Mutations in an antibody Fv against a GIY-YIG nuclease family protein

Target, a bacterial GIY-YIG nuclease family protein: MSDWTVYIIRCSDDSYYTGITTDVERRFEQHLSGKGAKYFYGRSPVEVVYTEYCENRSLASRREAQIKGLDRAQKIRLFSLPS

Starting Fv (heavy chain H: and light chain L:, each numbered sequentially): VH: QVQLQQSDAELVKPGASVKISCKASGYTFILYAIHWAKQKPEQGLEWIGYIAPYSGAAKYNEKFKGKATLTADKSSSTAYMQLNSLTSEDSAVYFCKRKNIDHWGQGTTLTVSS VL: DIQMTQSPASLSVSVGETVTITCRASENIDALLAWYQQKQGKSPQLLVYAASYLEDGVPSRFSGSGSGTQYSLKINSLQSEDFGSYYCQHSFNLLLTFGGGTRLEIK

Here is the predicted structure of the unmutated complex.
Amino acid sequence: MSDWTVYIIRCSDDSYYTGITTDVERRFEQHLSGKGAKYFYGRSPVEVVYTEYCENRSLASRREAQIKGLDRAQKIRLFSLPS
Amino acid sequence: QVQLQQSDAELVKPGASVKISCKASGYTFILYAIHWAKQKPEQGLEWIGYIAPYSGAAKYNEKFKGKATLTADKSSSTAYMQLNSLTSEDSAVYFCKRKNIDHWGQGTTLTVSS
Amino acid sequence: DIQMTQSPASLSVSVGETVTITCRASENIDALLAWYQQKQGKSPQLLVYAASYLEDGVPSRFSGSGSGTQYSLKINSLQSEDFGSYYCQHSFNLLLTFGGGTRLEIK
């Protein structure tokens, strides 16, 4: 079974990108090289600020949607906690 | 167990350059920026800048542009800070740090003396 | 750049007293603020993160509060081991900015 991770990336314009993947390092590289999400066409990834393990893709997708629905203060609280 | 291990104290003459290292372990190096800070004796901390290790992109506090150069070596999981044209004002303890969690290097003392 | 103004710069107090240290940011930092304690010759040690969350192992006499541009660190019933320097630090954007520090001296 593949492990799924929900992640948040801080971007060069101080925005935050939420996504899911089975390999955060590979996905980060894809975003940086222009082979990832279109969100990164005008900005670059700087660092990962949050990761959360999910048992499967369906749970990861639901969690991703929940996180995308958070306002800025709620996201800050989420990714300000120790890993 | 995230660790940031910095290089040893340096004693150098004015006008020289120095390269301070920060070796990271216990995490995926390329996914996190490394920040650098300067602390003169009995004074506060000054942010110097950060390095994004995978891309090699760096950002600097304007006060340190031309003084500091930040780099990273992905293969050794090591960040570097080079300080140029040293003067007595550069004598300080220098720290490396990850921004989002409490992991500081132990500090590197630089003494610039004639 | 977001500027941090920390006060007071120094404080001389007795064991058992209550101390409050403040940081004001020039812009909203969304509670992305940490408090550090630094003993002479050592690296700073995290006390509080995200404005109000206490780091594991930090005594409950420490507490953080604030939102927007104003933040405080409170130390109840000061102990002799609490002397040292205290710093706030924001991480709201890609810049890492520290307050000027507070030197806490025990009478």

All structures and outcomes here were predicted computationally, and none was tested by experiment.

Trial 1. According to the prediction, L:Asp30→Tyr made the binder better at holding the target. In CDR-L1, the aspartate had formed a salt bridge with target Arg72 and rested against Ile76. Tyrosine instead lay against Ala73 of the same helix, and its backbone hydrogen-bonded to Arg77. L:Leu32 and L:Phe92 also gained contacts on this helix, so a closer fit there may have outweighed the lost salt bridge and some lost packing elsewhere. This variant became the parent sequence.

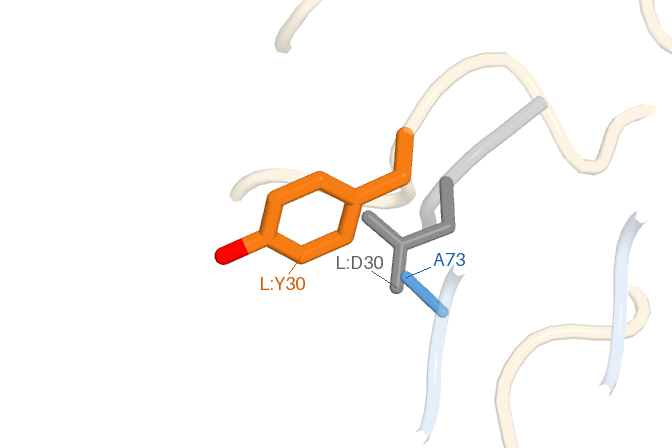
L:Asp30→Tyr beside target Ala73, with the old binder overlaid on the new pose, the old side chain gray, the new one orange and the target blue. Dashes in these pictures mark polar contacts in a single prediction; the text goes by what most predictions agree on, which may be fewer bonds.

Trial 2. In the modelled complex, H:Thr28→Asp, L:Tyr49→Ile and L:Leu94→Thr together were strongly affinity-reducing. The binder could no longer be placed reliably. Previously, H:Thr28 had grazed target Glu25, framework residue L:Tyr49 had covered target Leu81 and Pro82, and L:Leu94 had engaged target Arg10 and Asp14. No single mutation could be blamed, and none was kept.

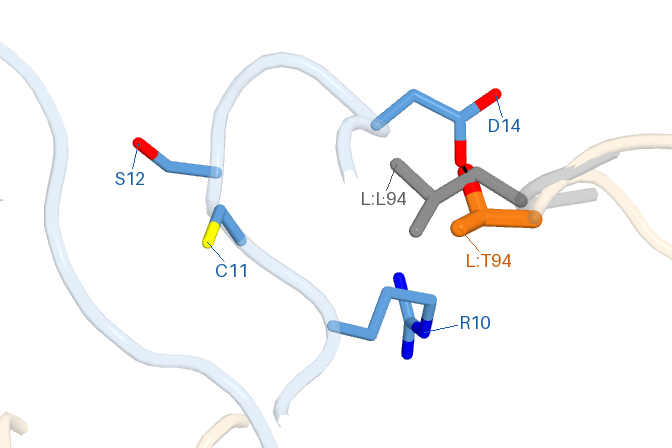
L:Leu94→Thr with target Arg10, Cys11, Ser12 and Asp14.

Trial 3. The model suggested that H:Leu31→Ile, L:Tyr30→Arg and L:Tyr53→Ala left affinity lower than before. H:Ile31 preserved the leucine's contacts with target Phe28 and Val48 and added Glu25, while L:Arg30 gained a salt bridge to target Asp71. However, L:Ala53 lost target Leu81, and the contact between L:Phe92 and target Ala73 passed to L:Leu32. The cause was not isolated, and the parent sequence stood.

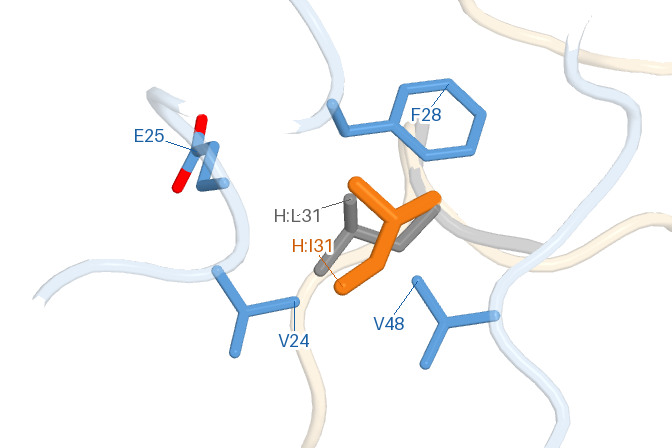
H:Leu31→Ile with target Val24, Glu25, Phe28 and Val48.

Trial 4. By the prediction, L:Leu32→Ile made the binder no better or worse at holding the target. Both isomers sat against target Ile76 and Arg77, suggesting that this CDR-L1 site tolerated either branching pattern. Leucine was retained.

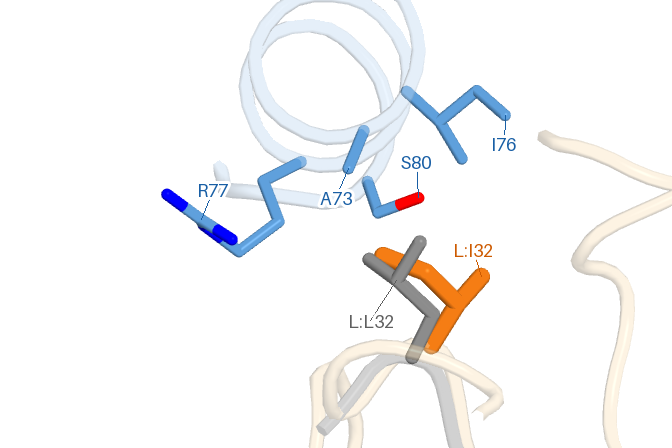
L:Leu32→Ile with target Ala73, Ile76, Arg77 and Ser80.

Trial 5. For the bound Fv, L:Leu94→Ser was computed to be an affinity-reducing change. The CDR-L3 leucine had touched target Arg10 and Asp14, with a hydrogen bond from its backbone to Asp14. Serine kept only Arg10, so losing Asp14 probably explained the decline. The parent sequence was unchanged.

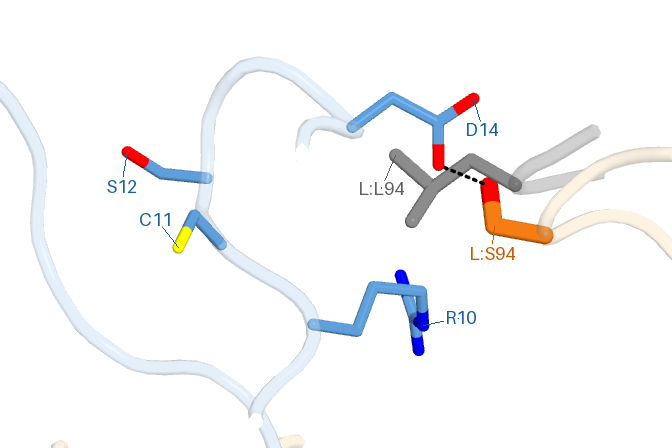
L:Leu94→Ser with target Arg10, Cys11, Ser12 and Asp14.

Trial 6. The model suggested that L:Asn93→Gly left affinity about where it was. This CDR-L3 residue only skimmed target Asp14 and Arg72 in either form, with glycine also brushing Ile76. Neighboring L:Phe92 lost its backbone hydrogen bond to target Arg72 at no evident cost. The mutation was not kept.

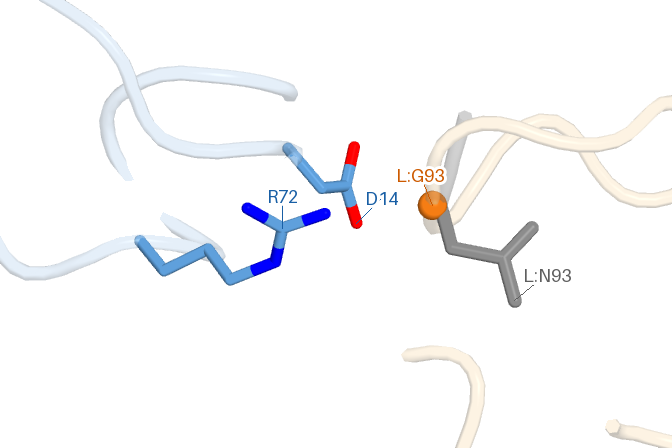
L:Asn93→Gly with target Asp14 and Arg72.

Trial 7. According to the prediction, H:Leu31→Trp made the binder far worse at holding the target. The CDR-H1 leucine had nestled against target Phe28 and Val48, between a helix and a strand, with a backbone-to-backbone hydrogen bond to Val48. Tryptophan gave no dependable binding arrangement, possibly because its ring system was too large for that space. Leucine stayed.

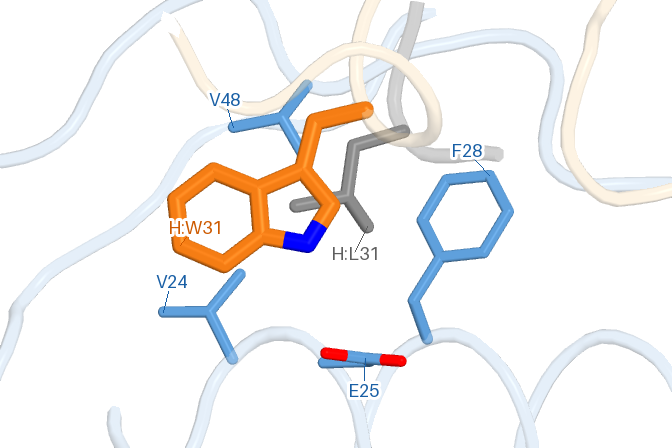
H:Leu31→Trp with target Val24, Glu25, Phe28 and Val48.

Trial 8. In the modelled complex, the combination of H:Ile101→Val, L:Tyr30→Asp and L:Asn93→Lys was affinity-reducing. Neither residue at H:101 made a lasting target contact, and L:Lys93 only grazed target Asp14. L:Asp30 still touched target Ala73 but lost the bond to Arg77 without recovering its original salt bridge. Given trial 1, this reversion was the likeliest cause, though it was not isolated here. All three were dropped.

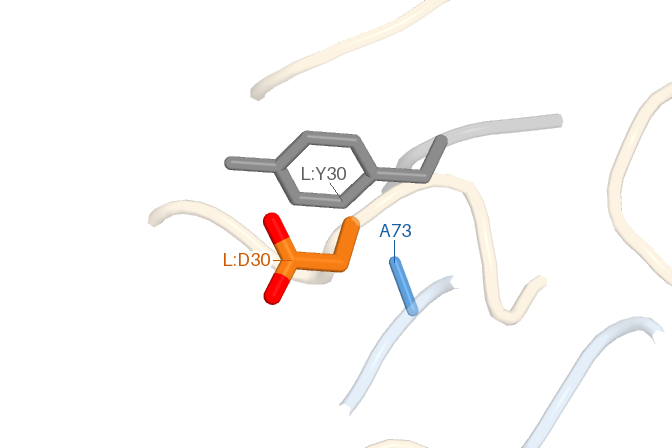
L:Tyr30→Asp with target Ala73.

Trial 9. The model suggested that H:Tyr32→His, H:Tyr54→Lys and H:Asn100→Tyr left affinity higher than before. In CDR-H1, histidine stayed against target Val48 and added a hydrogen bond to its backbone. In CDR-H2, where tyrosine had touched only target Leu32, lysine lay along Phe28, Glu29 and Leu32 and formed a salt bridge with Glu29, as suits a long hydrocarbon chain with a positive tip. In CDR-H3, asparagine had reached only target Val49, whereas the larger tyrosine also met Arg10, Glu47 and Phe79 and hydrogen-bonded to Tyr16. Their contributions could not be separated, and all three entered the parent sequence.

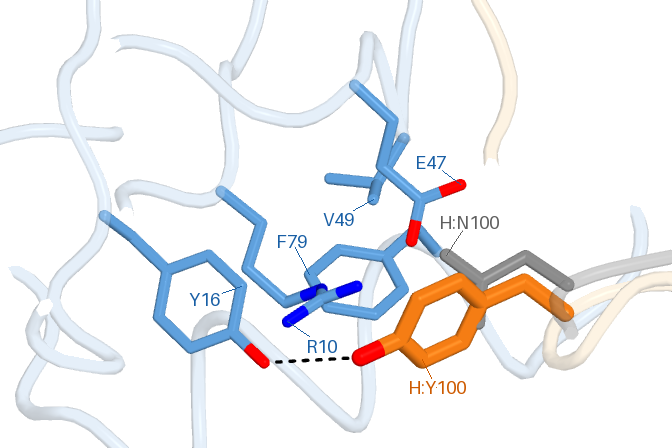
H:Asn100→Tyr with target Arg10, Tyr16, Glu47, Val49 and Phe79.

Trial 10. H:Thr28→His was predicted to make the binder neither better nor worse at holding the target. The CDR-H1 threonine had scarcely reached target Glu25, and histidine found no stable partner, consistent with a peripheral position. The mutation was set aside.

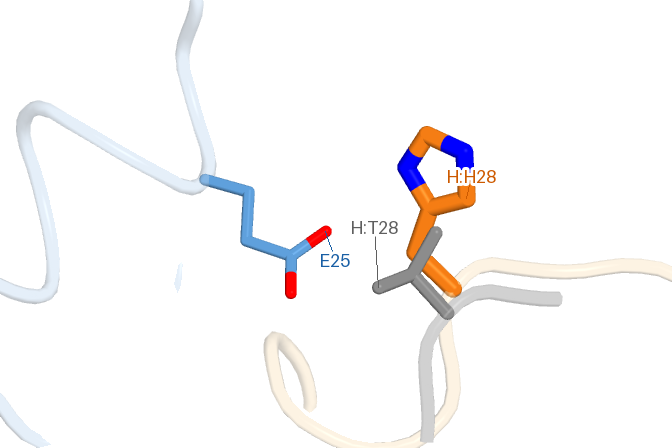
H:Thr28→His with target Glu25.

Trial 11. For the bound Fv, H:Leu31→Glu was computed to be strongly affinity-reducing. Leucine had been lying against target Glu25, Phe28 and Val48, and without it the binder's placement became uncertain. A carboxylate was probably ill suited to this largely hydrophobic site with an acidic neighbor. The parent sequence stood.

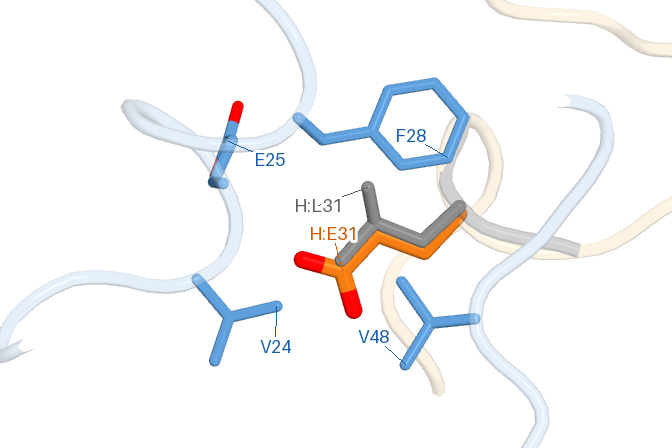
H:Leu31→Glu with target Val24, Glu25, Phe28 and Val48.

Trial 12. The model suggested that H:Leu31→Arg left affinity far lower than before. Although arginine could in principle pair with target Glu25, no trustworthy complex emerged. Together with the tryptophan and glutamate results, this implied that target Phe28 and Val48 favored a medium-sized aliphatic partner. Leucine again stayed.

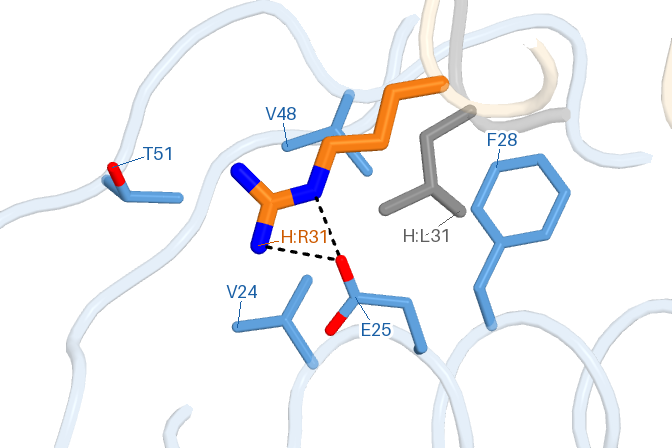
H:Leu31→Arg with target Val24, Glu25, Phe28, Val48 and Thr51.

Trial 13. According to the prediction, H:Ser55→Tyr made the binder much worse at holding the target. Both residues touched target Leu32, but with tyrosine present, adjacent H:Lys54 lost its packing against target Phe28 and Glu29. The bulky ring may have disturbed how CDR-H2 sat on that helix. Serine was retained.

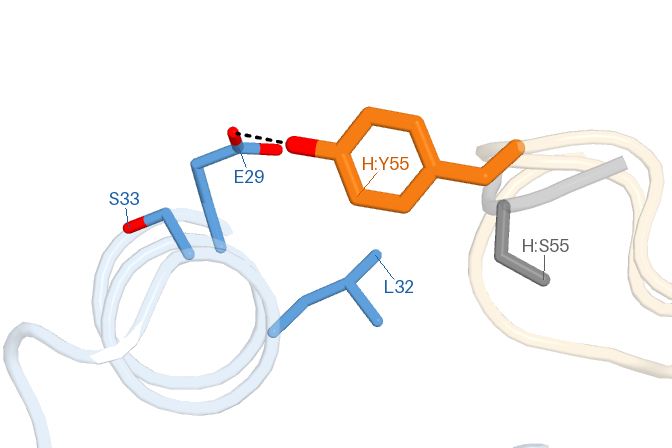
H:Ser55→Tyr with target Glu29, Leu32 and Ser33.

Trial 14. In the modelled complex, L:Leu94→Ser was an affinity-enhancing change. Serine preserved the leucine's contact with target Arg10 and its backbone bond to Asp14, and added a hydrogen bond to Asp14 through its hydroxyl. The same mutation had lost Asp14 in trial 5. Only the heavy-chain mutations of trial 9 distinguished the two backgrounds, so they may have brought the serine within reach of that aspartate. This variant became the parent sequence.

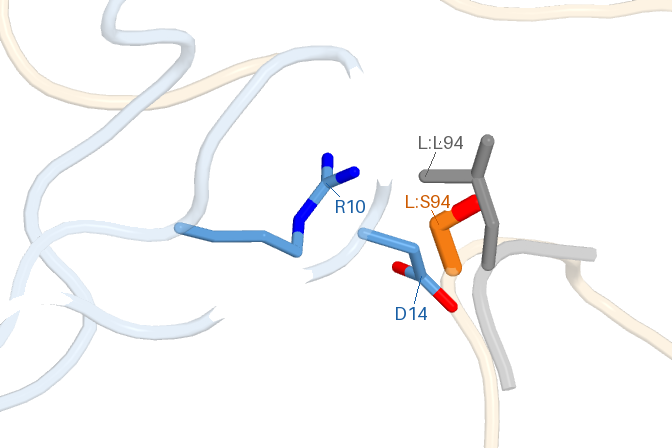
L:Leu94→Ser with target Arg10 and Asp14.

Trial 15. The model suggested that L:Glu55→Asp left affinity essentially unchanged. Either acid at this CDR-L2 position made only glancing contact with target Pro82, so length apparently mattered little. Glutamate stayed.

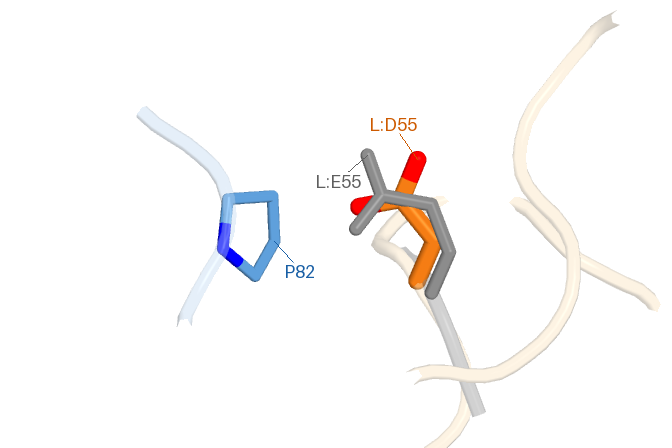
L:Glu55→Asp with target Pro82.

Trial 16. By the prediction, H:Lys99→Trp made the binder worse at holding the target. The CDR-H3 lysine had no consistent target contact, whereas tryptophan leaned on target Arg10. However, L:Tyr30 lost its backbone bond to target Arg77, suggesting that the added bulk compromised the fit elsewhere. The mutation was dropped.

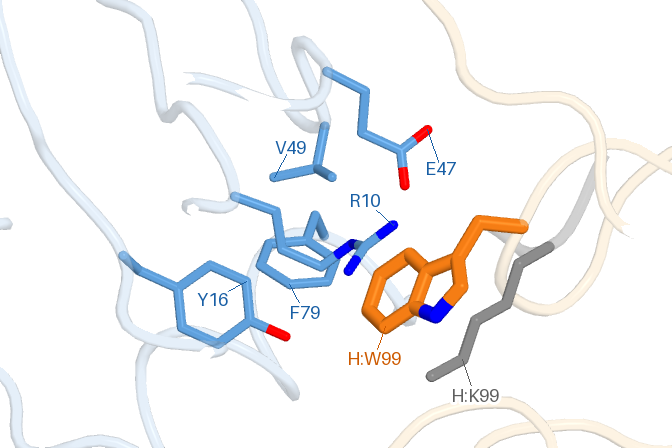
H:Lys99→Trp with target Arg10, Tyr16, Glu47, Val49 and Phe79.

Trial 17. For the bound Fv, H:Ile30→Thr, L:Leu32→Ile and L:Tyr53→Lys together were computed to be strongly affinity-reducing. H:Thr30 only brushed target Glu25, where isoleucine had packed. L:Ile32 kept target Ile76 but lost Ala73 and Arg77, while L:53 remained without a stable contact. The binder shifted, separating H:Ala52 from target Val46 and breaking the bond between L:Phe92 and target Arg72. Since L:Leu32→Ile had been neutral in an earlier background, H:Ile30→Thr was a plausible but unproven cause. None was kept.

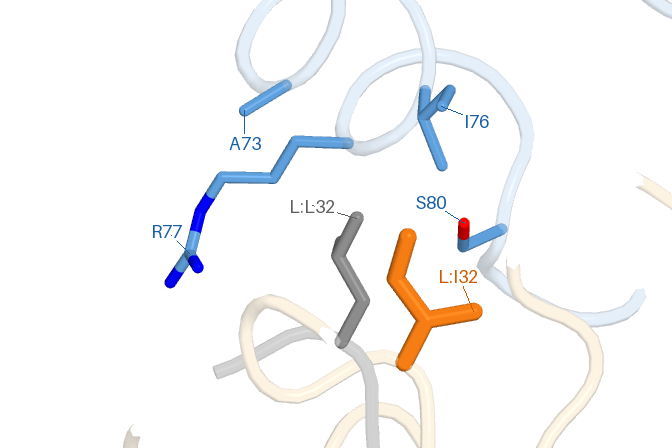
L:Leu32→Ile with target Ala73, Ile76, Arg77 and Ser80.

The best design came from trial 14 and carried H:Tyr32→His, H:Tyr54→Lys, H:Asn100→Tyr, L:Asp30→Tyr and L:Leu94→Ser. It was predicted to bind far better than the starting Fv, with moderate confidence in the interface.

Final Fv: VH: QVQLQQSDAELVKPGASVKISCKASGYTFILHAIHWAKQKPEQGLEWIGYIAPKSGAAKYNEKFKGKATLTADKSSSTAYMQLNSLTSEDSAVYFCKRKYIDHWGQGTTLTVSS VL: DIQMTQSPASLSVSVGETVTITCRASENIYALLAWYQQKQGKSPQLLVYAASYLEDGVPSRFSGSGSGTQYSLKINSLQSEDFGSYYCQHSFNSLLTFGGGTRLEIK

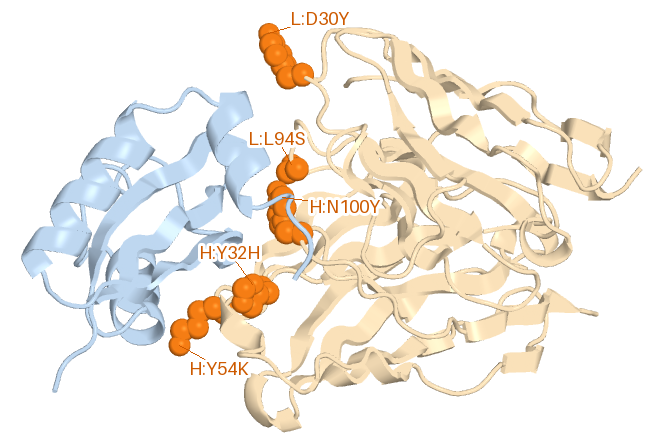
The final complex, with the target pale blue, the binder pale orange and side chains that differ from the start as orange spheres.

On the heavy chain, the predictions favored leucine at H:31, set against target Phe28 and Val48 and bonded to the Val48 backbone. They also favored, as a group, histidine at H:32 bonding to that backbone, lysine at H:54 pairing with target Glu29, and tyrosine at H:100 spanning target Arg10, Glu47, Val49 and Phe79. In the final model, that tyrosine's hydrogen bond went to Arg10. On the light chain, they favored tyrosine over aspartate at L:30, beside target Ala73 and Arg77, and either leucine or, in one background, isoleucine at L:32 against target Ile76. At L:94 they favored keeping hold of target Asp14, which serine did only once the heavy-chain mutations were present.

The predictions disfavored charge or a large aromatic group at H:31, and bulky rings at H:55 and H:99. Single mutations at the peripheral positions H:28, L:55 and L:93 made little difference, and a new contact did not guarantee better predicted binding when existing ones were lost.